Biochemist: How does a small helical binder grip a site that mixes arginines and an aspartate with threonines, a tryptophan and a proline-rich loop? The site belongs to a CATRA-Associated Small Protein domain-containing protein from Streptomyces.

Target: MPYDDEEIRQEAVELLSAIHTWRLTSEGWSEVERHLDALSAAAKKNDPIEVKRATNRLEDAVATWRTPPPRSLSDDRPEPTTAPPPVLERKGVVVHELGSRDDSAPDRPDER

Starting 63-residue minibinder: SNYEPQESAEMISKLRYQISLIEDALREIEAGENSEEWRAELEEYLEQYQSLLRRLERERAAA

A model of the two together, with the target as the first chain:
């Protein structure tokens, strides 16, 4: 069976839909931006193998760089934050690029 | 094959550090401090880090 390009693209969109739940340090958000760029490049090339690879790498980066918040005053680790505005802007562009092949409206569920 | 060797080594090092932080925090909870919700959150982080670490170590050994 050939790749299911739509399933691969939907998997990437689903991962990105959870970005508001991620809490990362500034170093972690820099890593996310690098992986968003890789995902964008793969989507623009319409290369489902590279979309899948970039999605898996982004997921691993989020898991690696997420940090629980500091619990006590003696814990001097930098506090993780929600997504900075430039990251959210970049994510919106990438989601659009992933969906541009189908012409589907992302806010219209199929069941209606 | 999914990662350059330096990339993999950096991720493994970060994960080991994150795991040590979680283990320290869980020891403090055993000393009778904190809520069950915080313990559950820490255990979720620990599970995720350990699962990813094991996969990365396996992939690096196979490369």

Structural biologist: It has to cover nonpolar surface while replacing the water that polar groups lose. All structures and outcomes here are computed predictions, with no laboratory measurement behind them.

Biochemist: The first round is Y3T. The binder's loop residue Y3 rests against target R57 and D60 and hydrogen-bonds to D60. What happens?

Structural biologist: Predicted affinity decreases, and the binder has no reliable placement. Threonine is probably too short to replace the ring and its hydroxyl.

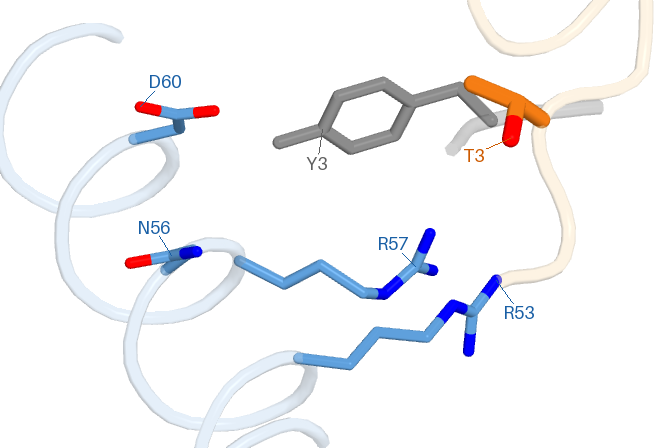
Y3T overlaid on the earlier pose near target R57 and D60, with the old side chain gray, the new one orange and target residues blue. The close-ups each come from a single predicted structure, whose polar contacts are dashed; a bond that most other predictions lack is treated as absent in the text.

Biochemist: And Y49F, in helix 2, where tyrosine hydrogen-bonds to the backbone of target R66?

Structural biologist: It is predicted to bind more weakly. The pose is uncertain, but phenylalanine lacks only the hydroxyl, suggesting that this bond matters.

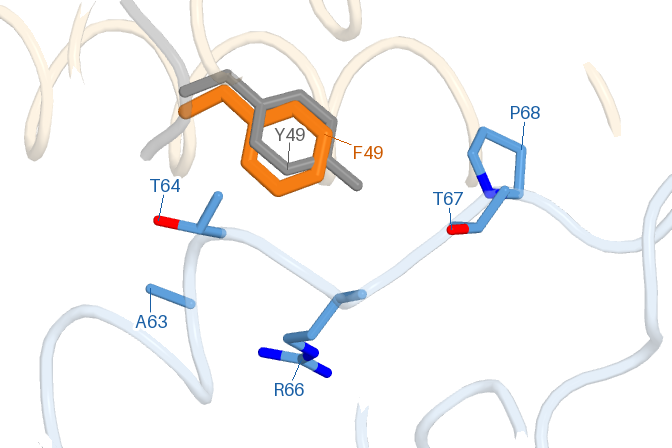
Y49F beside target A63, T64 and R66.

Biochemist: What about L52W? This helix 2 leucine lies against target D60 and A63.

Structural biologist: The mutation is computed to be unfavorable, with no dependable pose. An indole may be too bulky against the target's helix.

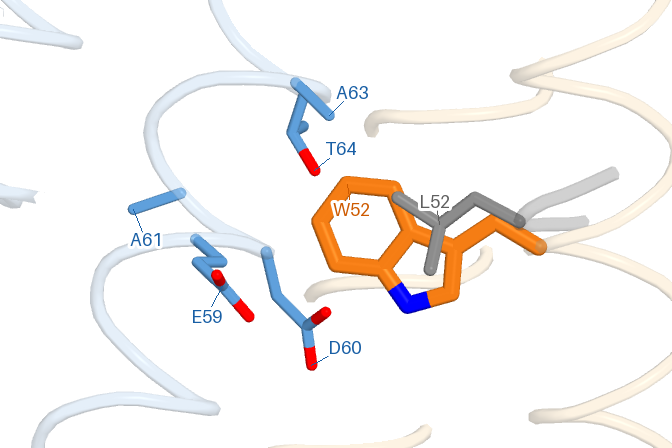
L52W near target D60, A63 and T64.

Biochemist: Next is Y3E+K14M+W38F. Y3 meets target R57 and D60, K14 meets target T64 and W65, and W38 covers target P68, P69 and R71.

Structural biologist: By the model, this variant is less likely to bind. Its contacts are unresolved, and the three effects cannot be separated.

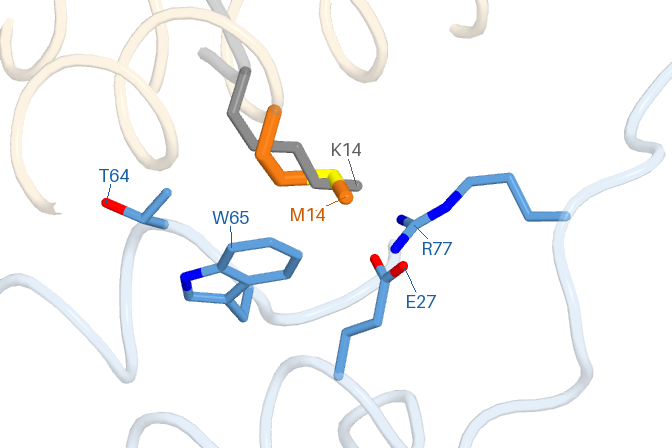
K14M near target E27, T64 and W65.

Biochemist: N34E changes the loop between the binder's helices, where asparagine has no lasting target contact. Does it matter?

Structural biologist: Predicted affinity increases, making this the best design so far. Glutamate has no steady partner either, so contacts do not explain the gain.

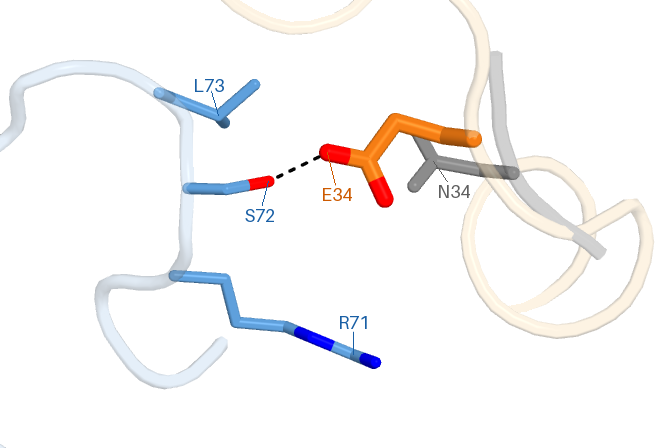
N34E with target R71, S72 and L73.

Biochemist: With N34E carried forward, what does Y45F do? This helix 2 ring lies along target R66, T67 and P68.

Structural biologist: The variant is predicted to bind more tightly, so subsequent rounds build on N34E+Y45F. Phenylalanine covers the same residues, perhaps without the cost of partly burying a hydroxyl.

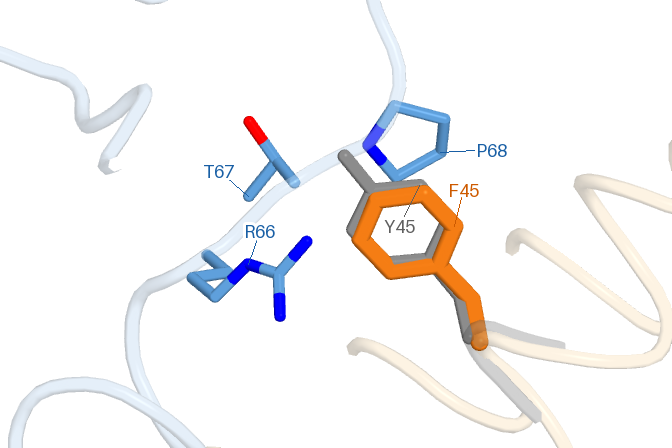
Y45F against target R66, T67 and P68.

Biochemist: And F45W, on that same stretch of target loop?

Structural biologist: Predicted affinity decreases sharply. Tryptophan keeps those partners, but binder W38 loses target P68, so the larger ring may disturb neighboring packing.

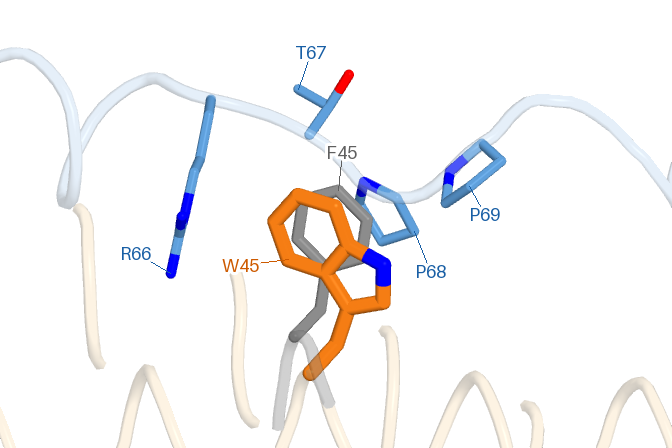
F45W alongside target R66, T67, P68 and P69.

Biochemist: How about E4P, at a binder loop position with no consistent target contact?

Structural biologist: It is predicted to be neutral and is not kept. Proline finds no partner either. Binder N2 loses a backbone hydrogen bond to target R53, and binder E7 its salt bridge to target R57, suggesting that these links are dispensable here.

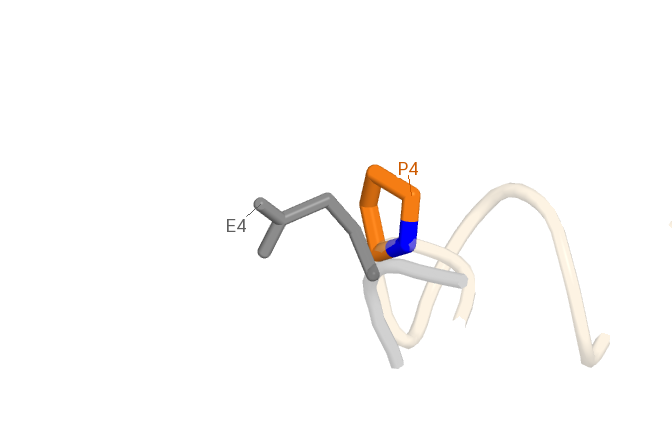
E4P, with no target residue close enough to draw.

Biochemist: K14L replaces the helix 1 lysine lying against target T64 and W65. What follows?

Structural biologist: It is predicted to be deleterious. Leucine touches both residues, but binder Q18 loses its hydrogen bond to the backbone of target R66. A branched side chain may shift the local fit.

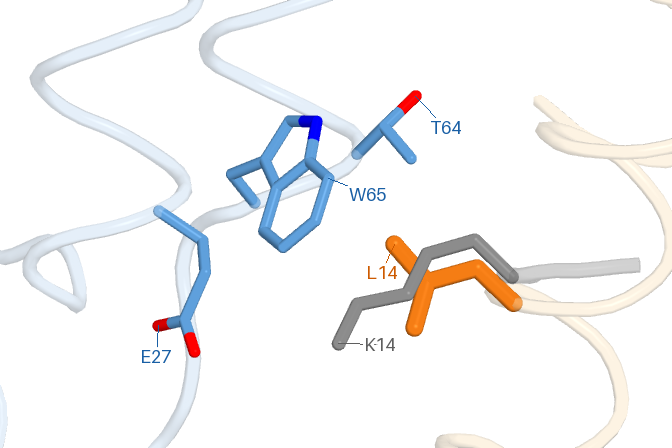
K14L near target E27, T64 and W65.

Biochemist: What of R55V? This helix 2 arginine forms a salt bridge with target D60.

Structural biologist: The variant is predicted to bind much more weakly, and no trustworthy complex emerges. Valine has neither arginine's reach nor its charge, which probably explains the loss.

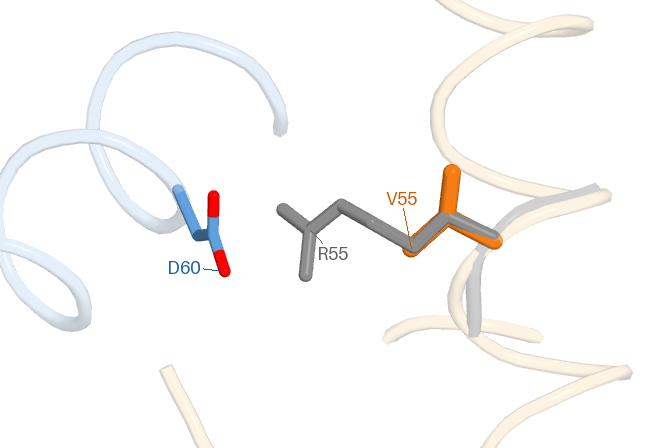
R55V overlaid on the earlier pose, with target D60.

Biochemist: Then E7R+K14N+L15H, all in helix 1. E7 pairs with target R57, K14 touches target T64 and W65, and L15 also touches T64.

Structural biologist: Together they are computed to be strongly unfavorable, leaving the pose in doubt. Charge repulsion and poorer packing around target T64 are plausible causes, but neither is isolated.

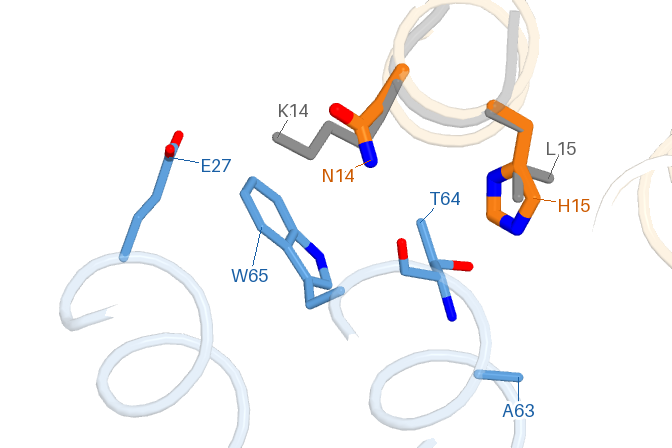
K14N and L15H superimposed on the earlier pose near target T64 and W65.

Biochemist: And Y3E+F45S+L52N? Y3 contacts target R57 and D60, F45 lines target R66 through P68, and L52 now sits against target A63 and T64.

Structural biologist: This combination is far less likely to bind, by the model, which cannot place it securely. Trading three packing side chains for smaller polar ones may remove too much buried surface.

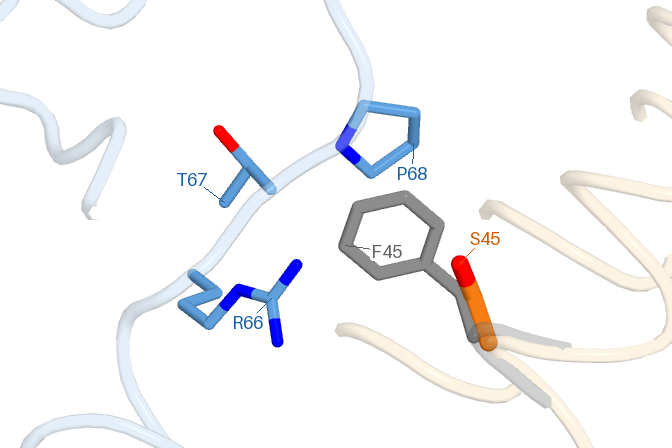
F45S overlaid on the earlier pose beside target R66, T67 and P68.

Biochemist: What does Q18R do? In the best design so far, this helix 1 glutamine hydrogen-bonds to the backbone of target T64 and R66.

Structural biologist: There is a large decrease in predicted affinity, with no settled binding mode. An amide both donates and accepts hydrogen bonds. Arginine's longer, charged side chain only donates, so it probably cannot substitute.

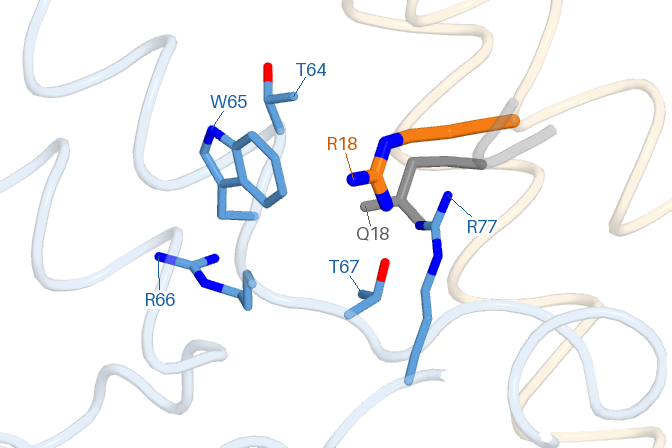
Q18R among target T64, R66, T67 and R77.

Biochemist: L52Y revisits the leucine against target A63 and T64. How does it fare?

Structural biologist: It is predicted to be highly deleterious, and its geometry is unreliable. As with tryptophan, the likely problem is too little room for an aromatic ring.

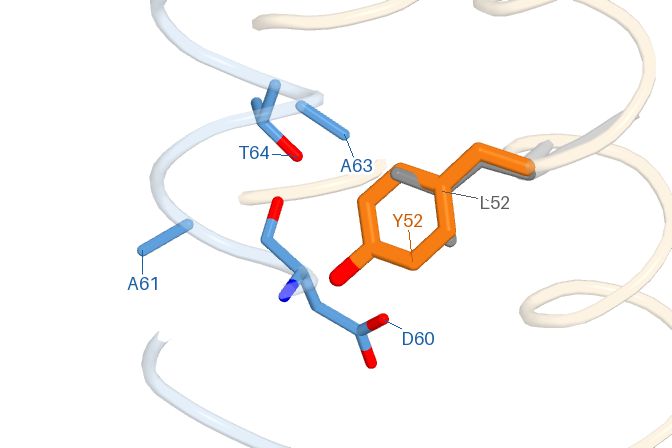
L52Y superimposed on the earlier pose near target D60, A63 and T64.

Biochemist: Consider Q18Y+W38V+E41A. Q18 bonds to the target backbone, W38 covers target P68, P69 and R71, and E41 just grazes P69.

Structural biologist: Much weaker binding is predicted, without a clear pose. Losing the glutamine amide could contribute, as Q18R suggests, but the other mutations may too.

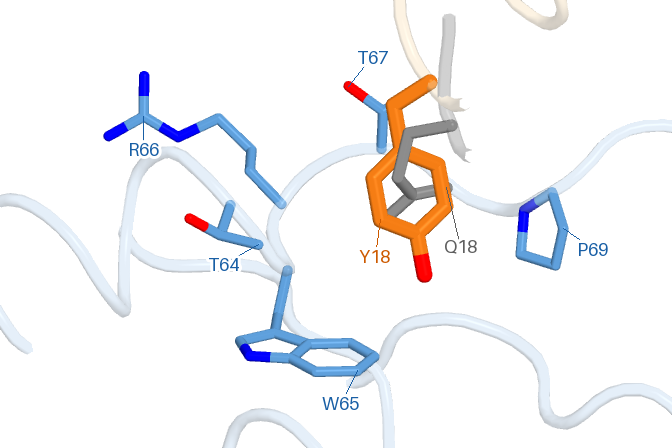
Q18Y near target T64, R66 and T67.

Biochemist: And M11N+Y49D+R55H? M11 leans on target D60, R55 pairs with its charge, and Y49 bonds to the backbone of target R66.

Structural biologist: The set is computed to be very unfavorable, and its contacts cannot be read reliably. That fits the single mutations at binder positions 49 and 55, while the share of M11N is unknown.

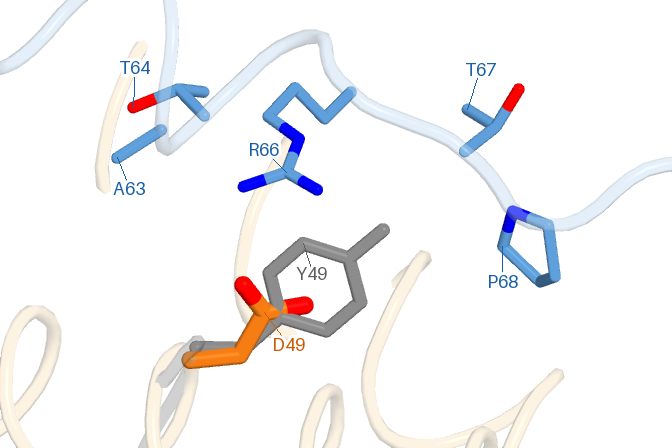
Y49D overlaid on the earlier pose near target A63, T64 and R66.

Biochemist: What about I22V+E28K+Q48D? In helix 1, I22 rests on target P68 and E28 has no regular target partner. In helix 2, Q48 now only brushes target R66.

Structural biologist: Predicted affinity increases greatly, and all three are kept. D48 forms a salt bridge with target R66, V22 scarcely reaches target P68, and K28 makes no steady contact. Binder Q18 gains a hydrogen bond to target T67, while binder W38 leaves target P68 and P69. The new charge pair is a plausible cause, but no variant tests it alone.

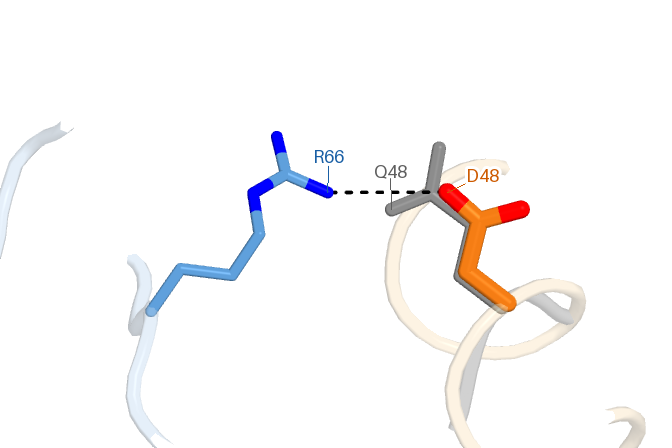
Q48D beside target R66.

Biochemist: Which design ranks highest overall?

Structural biologist: The one carrying I22V+E28K+N34E+Y45F+Q48D. It has a confidently modelled interface and is predicted to bind much more tightly than the start.

Final design: SNYEPQESAEMISKLRYQISLVEDALRKIEAGEESEEWRAELEEFLEDYQSLLRRLERERAAA

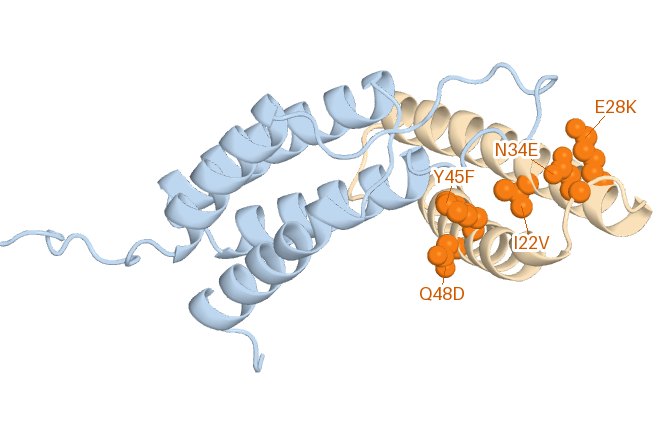
The final complex, with the target pale blue, the binder pale orange and side chains that differ from the start as orange spheres.

Biochemist: So what does this target want from a binder?

Structural biologist: Along the target's loop, the predictions favor binder Q18 and Y49 for hydrogen bonds to the backbone, phenylalanine at 45 over target R66 through P68, and lysine at 14 beside target T64 and W65. Around target D60, they favor the charge of binder R55, a modest aliphatic side chain at 52 and tyrosine at 3. The top design also pairs binder D48 with target R66 and binder E41 with target R71, though neither pair is tested alone, and it keeps glutamate at 34.

The predictions disfavor large rings at binder position 52, tryptophan at 45, leucine at 14, and replacements that give up the polar contacts of 3, 18, 49 or 55.